# Substitutions in a nanobody designed against chorismate pyruvate-lyase

The starting design was a 118-residue nanobody, modelled with all three complementarity-determining regions (CDRs) and part of its framework against chorismate pyruvate-lyase from Pseudomonadaceae. All structures and binding outcomes here were computed, and none was measured.

Target sequence: MLPLYEGWQVLRPDECAALDLPEGVQGWVREVYLRGHGEPWVFARSVAGKSSLQEGGLNMDELGNRSLGELLFSDQAFERGALQVCHYPRNWLPQADQVDHLWARRSRFVRGKLSVLVAEVFLPKLWAALGARSENN

Starting nanobody: QVQLVESGGGLVQAGGSLRLSCAASGFTLYILFMAWFRRAPGKEREFVAAIIYGGSPTFYTDSVKGRFTISRDHAKNTVSLQMNSLRPEDTAVYYCATLVSRDFYLYWGQGTRVTVSA

This is the structural model for those sequences.
Amino acid sequence: MLPLYEGWQVLRPDECAALDLPEGVQGWVREVYLRGHGEPWVFARSVAGKSSLQEGGLNMDELGNRSLGELLFSDQAFERGALQVCHYPRNWLPQADQVDHLWARRSRFVRGKLSVLVAEVFLPKLWAALGARSENN
Amino acid sequence: QVQLVESGGGLVQAGGSLRLSCAASGFTLYILFMAWFRRAPGKEREFVAAIIYGGSPTFYTDSVKGRFTISRDHAKNTVSLQMNSLRPEDTAVYYCATLVSRDFYLYWGQGTRVTVSA
Repeated sequence: MLPLYEGWQVLRPDECAALDLPEGVQGWVREVYLRGHGEPWVFARSVAGKSSLQEGGLNMDELGNRSLGELLFSDQAFERGALQVCHYPRNWLPQADQVDHLWARRSRFVRGKLSVLVAEVFLPKLWAALGARSENN
Repeated sequence: QVQLVESGGGLVQAGGSLRLSCAASGFTLYILFMAWFRRAPGKEREFVAAIIYGGSPTFYTDSVKGRFTISRDHAKNTVSLQMNSLRPEDTAVYYCATLVSRDFYLYWGQGTRVTVSA
């Protein structure tokens, strides 16, 4: 897996709202491509607030040694909240992938006090590889 | 690991309808989308339809638009393909497929046969 970014950021206002956090708080951010046949098929952005990570019983040093995605997928105690689906704003995509009207989904994963927001954007190369075209542009 | 089981195939006259179902089990919380593909005799497998988990965005190959409808039914791990106005060229083995974010592999079912007679 080739992470595009992993580190602390001030979370976007929409992310704070989805995580029930005040605007302007810092969170841990992980951005990756999920690849099929070497091509970027999904852009994934996972975010968690600093207080949520601390209160969830994880030391930030321990998290730094483990990927946020590994934590989510290795611990079946996470409950997944409602999925939201929308067109992803082009300006939130990596510069190489900035196009309008890409479909994305987002949900909040919860385990105790730990809360993680995951967004997954379906990139054009995925649909091309499947021989598909979106009917809902 | 995800397992997929298709059902609902059969023999139908041209102009008729069939409804296919695909039941998913395993790491179903990590399903990104469900799709239908088909393989006609002597041809390569081709995409038919897909639905993104979490909403209603759907995708169709041109030859089935307006005739086939992909949907998630009441059982959240089950996806259906309603096939109306069937034509002999729709004759194929239909496969359910899914992409799973945990291991990022495309999983396939074993297929269900659809035969459309003239």

Numbering is sequential along each chain and follows no antibody scheme. In CDR1, Tyr30 lay against target Phe73, and the backbone hydrogen-bonded to target Arg80 and Arg105. CDR2 set Ile52 among target Trp103, Phe122 and Trp127. CDR3 placed Phe104 on the target strands around Leu34 and Trp41, while framework phenylalanines covered target Leu130. Each round modified the best design so far, the incumbent, and was judged against it.

## Round 1: Tyr29, Trp32, Tyr56 and Phe101

Tyrosine in place of both Leu29 and Ser56, tryptophan in place of Leu32 and phenylalanine in place of Ser101 rendered the binder far less sticky in the prediction, and the starting design was kept. Leu32 had rested on target Glu120 and Phe122, and Ser101 had grazed target Phe73 and Glu120. The Leu29 backbone had bonded to target Arg80, whereas Ser56 had no lasting partner. The variant could not be placed reliably. All four side chains grew, so crowding was plausible, but none could be blamed individually.

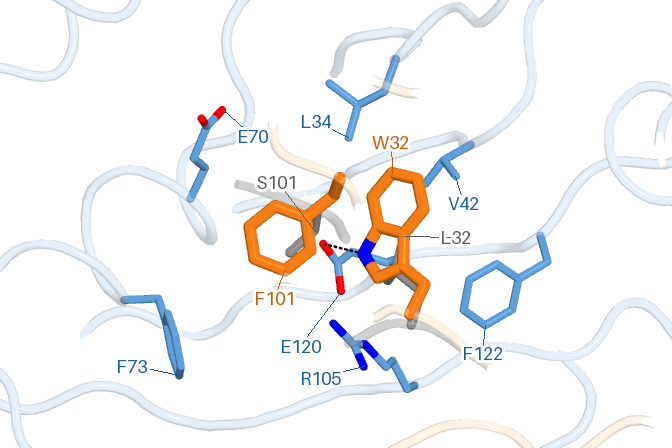
Tryptophan in place of Leu32 and phenylalanine in place of Ser101, with old side chains gray, new ones orange and target residues, including Phe73, Glu120 and Phe122, blue. Throughout, dashed lines are the polar contacts of just the one model drawn; the text counts only contacts that most of the models share.

## Round 2: Gly102 and Tyr104

In the calculation, glycine in place of Arg102 with tyrosine in place of Phe104 appeared to compromise binding, and both were dropped. Glycine only brushed target Phe73, which arginine had covered. Tyr104 met target Met1 instead of the patch around Leu34, Arg35, Trp41 and Val42. Either loss could have outweighed the new contacts of binder Ser101 with target Phe73 and Glu120.

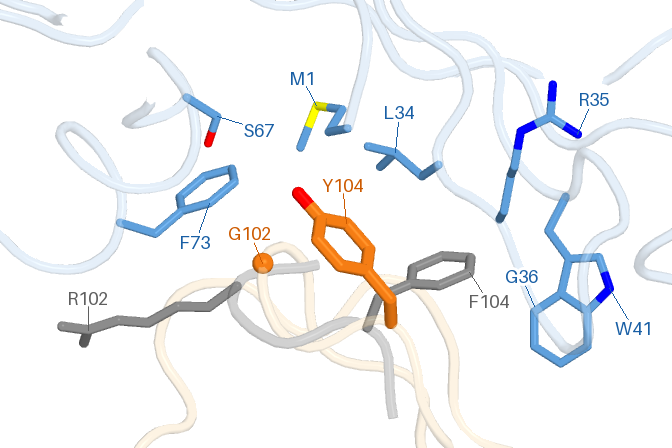
Tyrosine in place of Phe104 and glycine in place of Arg102, with target Met1, Leu34, Trp41 and Phe73.

## Round 3: Phe106

Per the model, phenylalanine in place of Leu106 probably raised affinity, and this variant became the incumbent. The CDR3 residue kept its contact with Leu130 on a target helix and also reached target Trp41 on a strand. The larger ring presumably bridged two hydrophobic surfaces that leucine could not span.

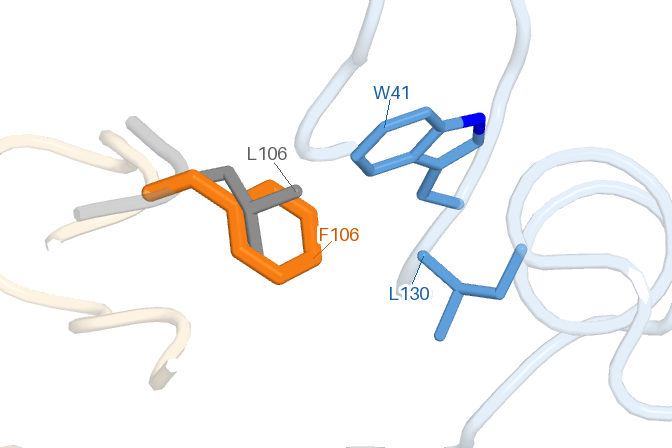
Phenylalanine in place of Leu106, with target Trp41 and Leu130.

## Round 4: Phe30

With phenylalanine in place of Tyr30, predicted binding strength stayed about the same, and the incumbent stood. Either ring lay against target Phe73 and Phe109, suggesting that the hydroxyl mattered little here. Binder Arg102 lost a hydrogen bond to the backbone of target Phe73 without evident cost.

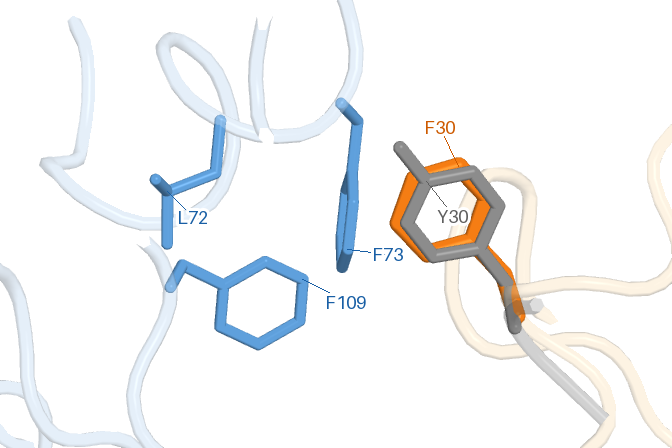
Phenylalanine in place of Tyr30, with target Leu72, Phe73 and Phe109.

## Round 5: Met104

According to the prediction, methionine in place of Phe104 made the binder better at holding the target, and it was carried forward. Methionine retained target Leu34, Arg35 and Trp41 but gave up Val42. Elsewhere, binder Leu29 reached target Phe109 and binder Tyr30 bonded to the backbone of target Leu72, while binder Phe47 left target Gly131. A flexible nonpolar chain may have fitted the strands while letting CDR1 settle more closely.

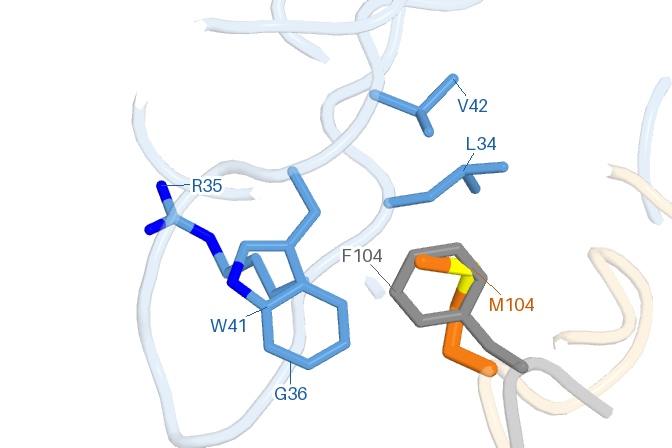
Methionine in place of Phe104, with target Leu34, Arg35, Trp41 and Val42.

## Round 6: Ala54

The binder with alanine in place of Gly54 roughly matched the incumbent in predicted binding and was not retained. This CDR2 glycine had skimmed target Leu83 and Val85, whereas alanine made no persistent contact, and the backbone bond from binder Tyr53 to target Arg105 disappeared. The added methyl group apparently found nothing useful to cover.

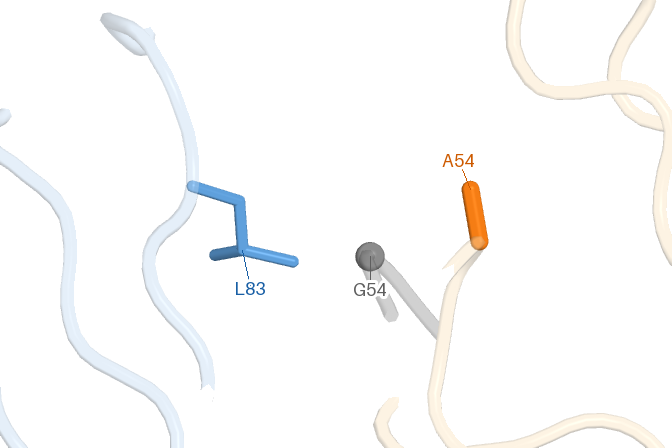
Alanine in place of Gly54, with target Leu83.

## Round 7: Tyr104

Tyrosine in place of Met104 left the modelled binder far less sticky toward the target, so methionine stayed. Tyrosine touched target Leu34 but lost Arg35 and Trp41. Binder Leu29 and Tyr30 also parted from target Phe109, and the bond to target Leu72 broke. Since phenylalanine had fitted this site, the hydroxyl may have been hard to accommodate, with effects reaching CDR1.

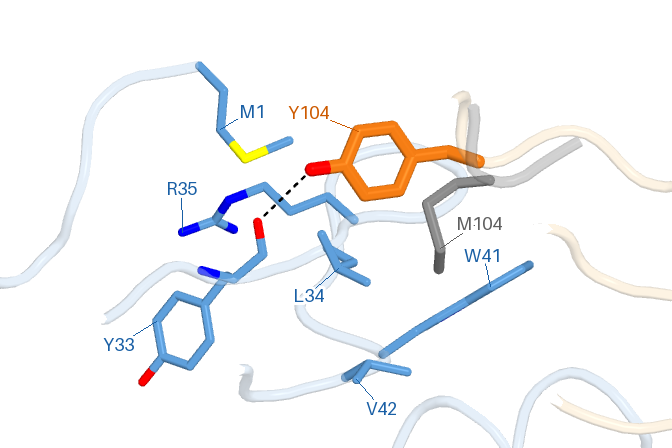
Tyrosine in place of Met104, with target Leu34, Arg35 and Trp41.

## Round 8: Leu31 and Asn53

As computed, leucine in place of Ile31 with asparagine in place of Tyr53 appeared to boost binding, and the pair entered the incumbent. Both positions hydrogen-bonded to target Arg105 through their backbones, before and after. These unchanged contacts did not explain the gain or show which substitution supplied it.

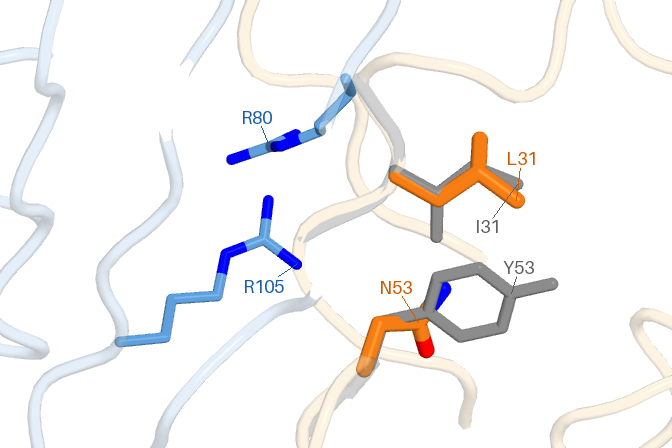
Asparagine in place of Tyr53 and leucine in place of Ile31, with target Arg80 and Arg105.

## Round 9: Tyr53

Per the model, tyrosine in place of Asn53 probably lowered affinity, and the reversal was rejected. The backbone bond to target Arg105 survived, but one between the backbones of binder Tyr60 and target Arg133 was lost. This isolated asparagine as preferable in this background, although the local contacts gave no reason.

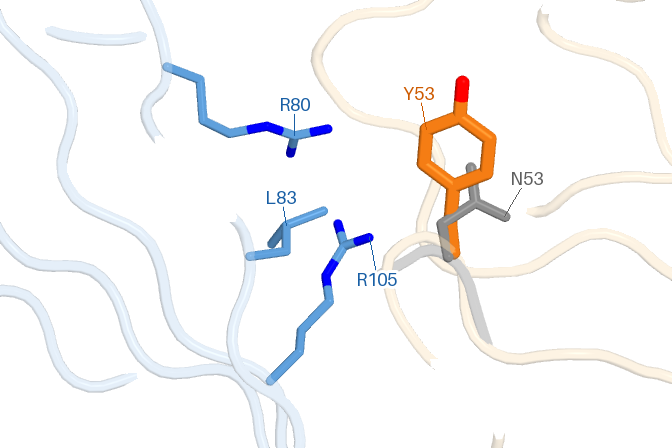
Tyrosine in place of Asn53, with target Arg80, Leu83 and Arg105.

## Round 10: Phe30, Tyr53, His102 and Lys105

For the variant with phenylalanine in place of Tyr30, tyrosine in place of Asn53, histidine in place of Arg102 and lysine in place of Tyr105, predicted binding strength grew. All four were carried forward.

Phe30 traded a hydrogen bond to target Leu72 for packing against it, while keeping target Phe73 and Phe109. His102 stayed on target Phe73 without arginine's hydrogen bond, and binder Phe27 joined it there. Position 53 kept its backbone bond, and position 105 remained without a stable partner. Binder Lys65 gained packing against target Glu135, while binder Ile52 lost target Trp127.

An aromatic cluster around target Phe73 may have helped, but no single substitution could be credited. Phe30 alone had been neutral and Tyr53 alone unfavorable, so their effects either depended on context or were outweighed.

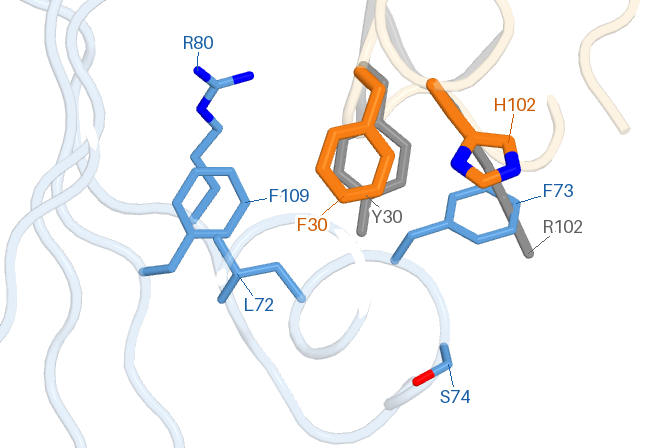
Phenylalanine in place of Tyr30 and histidine in place of Arg102, with target Leu72, Phe73 and Phe109.

## Round 11: Phe102 and Ser104

Phenylalanine in place of His102 with serine in place of Met104 was predicted to make the binder far worse at holding the target, and neither was kept. Phe102 still met target Phe73. Serine touched target Leu34 and bonded to the Arg35 backbone but no longer covered Trp41. Contacts shifted elsewhere too, with binder Leu32 gaining target Glu120 and binder Tyr60 losing target Arg133 and Glu135. The missing nonpolar reach at position 104 was a likely cause, though it was not isolated.

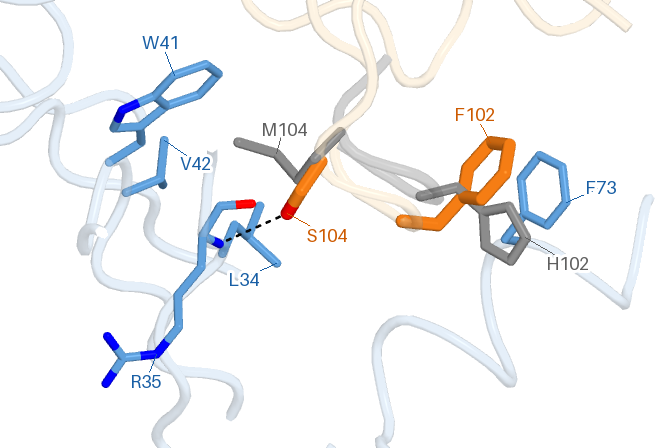
Serine in place of Met104 and phenylalanine in place of His102, with target Leu34, Arg35, Trp41 and Phe73.

## Round 12: Phe52 and Tyr59

The binder with phenylalanine in place of Ile52 and tyrosine in place of Phe59 underperformed the incumbent in the model and was set aside. Phe52 added target Val85 and Trp127 to the existing Trp103 and Phe122 contacts, and Tyr59 retained target Trp127, Arg133 and Ser134. However, binder Asp62 lost its salt bridge with target Arg133. Extra bulk in CDR2 may have disturbed the neighboring framework despite touching more of the target.

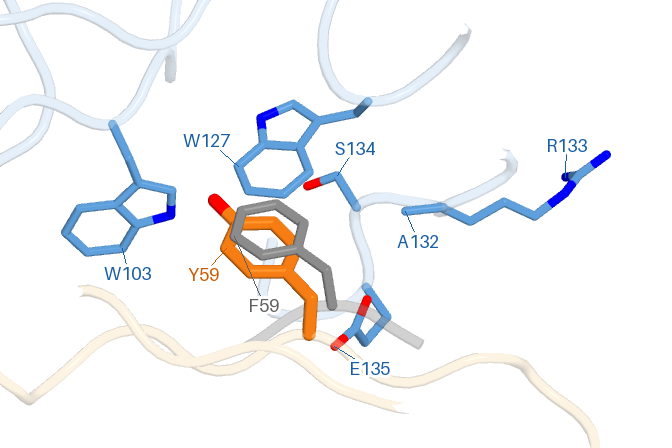
Tyrosine in place of Phe59, with target Trp127, Arg133 and Ser134.

## Round 13: Tyr30 and Trp31

Tyrosine in place of Phe30 with tryptophan in place of Leu31 left the binder about equally sticky in the prediction, and the incumbent remained. Tyr30 regained the bond to the backbone of target Leu72 but lost target Phe109, and binder Phe27 left target Phe73. These changes may have cancelled out. Position 31 still engaged target Arg105 through its backbone, which probably explained its tolerance of a large ring.

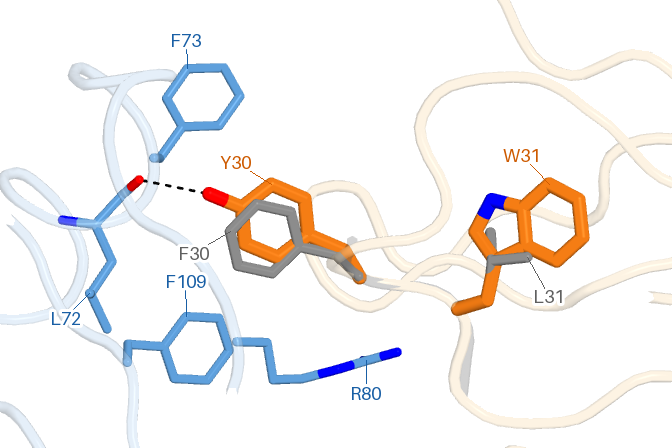
Tyrosine in place of Phe30 and tryptophan in place of Leu31, with target Leu72, Phe73, Arg80 and Phe109.

## Round 14: Thr52

In the calculation, threonine in place of Ile52 appeared to compromise binding severely, and isoleucine was retained. Threonine kept target Phe122 but lost Trp103, while binder Phe33 and Pro57 lost target Trp127 and Val85, respectively. A smaller, more polar side chain presumably fitted this aromatic surface poorly and loosened its neighbors.

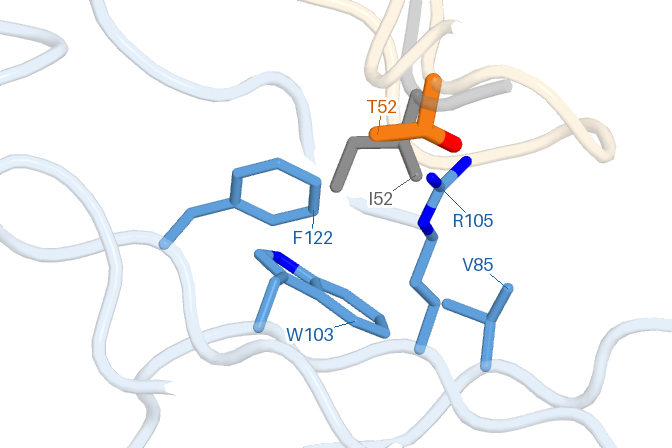
Threonine in place of Ile52, with target Val85, Trp103 and Phe122.

## Round 15: Tyr31, Val57, Leu102 and Tyr104

Per the model, tyrosine in place of both Leu31 and Met104, valine in place of Pro57 and leucine in place of His102 probably lowered affinity greatly, and the set was discarded. Positions 31, 57 and 102 kept their partners, but Tyr104 exchanged target Arg35 and Trp41 for Val42. CDR1 lost target Phe109 and Trp127, although binder Ile52 gained target Val85. The resemblance to round 7 pointed to Tyr104 without clearing the other substitutions.

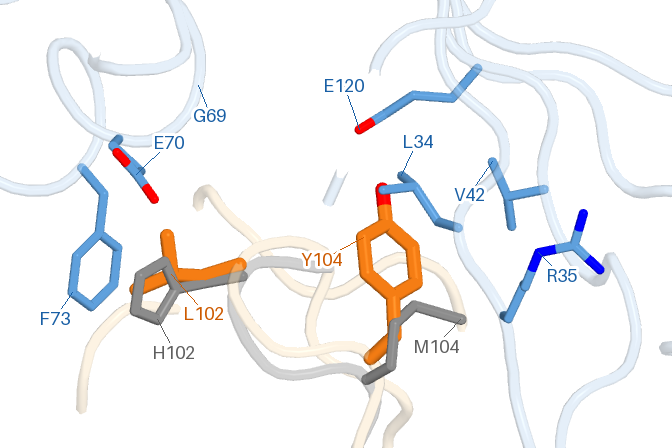
Tyrosine in place of Met104 and leucine in place of His102, with target Leu34, Arg35, Val42 and Phe73.

## Round 16: Leu104

With leucine in place of Met104, predicted binding strength shrank sharply, and methionine was kept. Both residues touched target Leu34, Arg35 and Trp41, so the contacts did not explain the loss. Leucine's shorter, branched shape may have fitted less well.

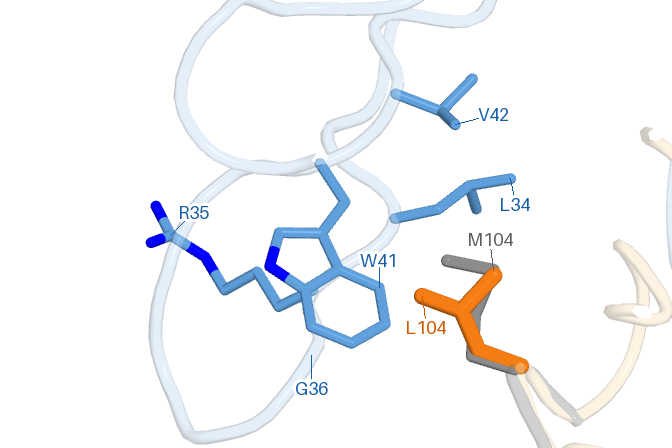
Leucine in place of Met104, with target Leu34, Arg35 and Trp41.

## The final design

The best design was the incumbent from round 10, which had a confidently modelled interface and was predicted to bind far better than the start. It differed from the start by Phe30, Leu31, His102, Met104, Lys105 and Phe106.

Final nanobody: QVQLVESGGGLVQAGGSLRLSCAASGFTLFLLFMAWFRRAPGKEREFVAAIIYGGSPTFYTDSVKGRFTISRDHAKNTVSLQMNSLRPEDTAVYYCATLVSHDMKFYWGQGTRVTVSA

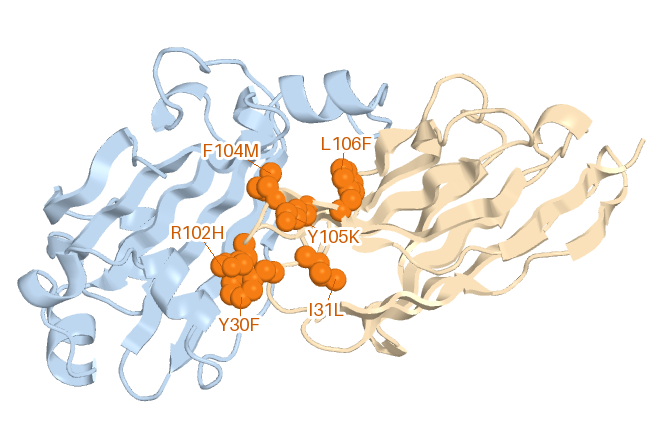
The whole final complex, with the target pale blue, the binder pale orange and side chains that differ from the start as orange spheres.

## What the predictions favored

The predictions favored well-fitted nonpolar side chains on the target's aromatic patches. Around target Trp41, the best-supported choices were methionine at binder position 104 and phenylalanine at 106, each tested alone. Against target Trp103 and Phe122, they favored a medium-sized aliphatic residue, isoleucine, at binder position 52. Target Phe73 was surrounded by rings at binder positions 27, 30 and 102, although that gain came from combined substitutions, and position 30 accepted either phenylalanine or tyrosine.

Backbone hydrogen bonds to target Arg80 and Arg105 supported these patches, and binder Phe33, Phe47 and the stretch from Thr58 to Asp62 held the target's C-terminal helix and tail. Binder position 31 appeared tolerant, but position 53 showed that a side chain could matter even when its contact ran through the backbone.

The predictions disfavored tyrosine, leucine and probably serine at binder position 104, threonine at 52, and the joint enlargement of positions 29, 32, 56 and 101. Added contacts did not reliably help, and the largest losses often came with lost packing against target Trp41 or Trp103.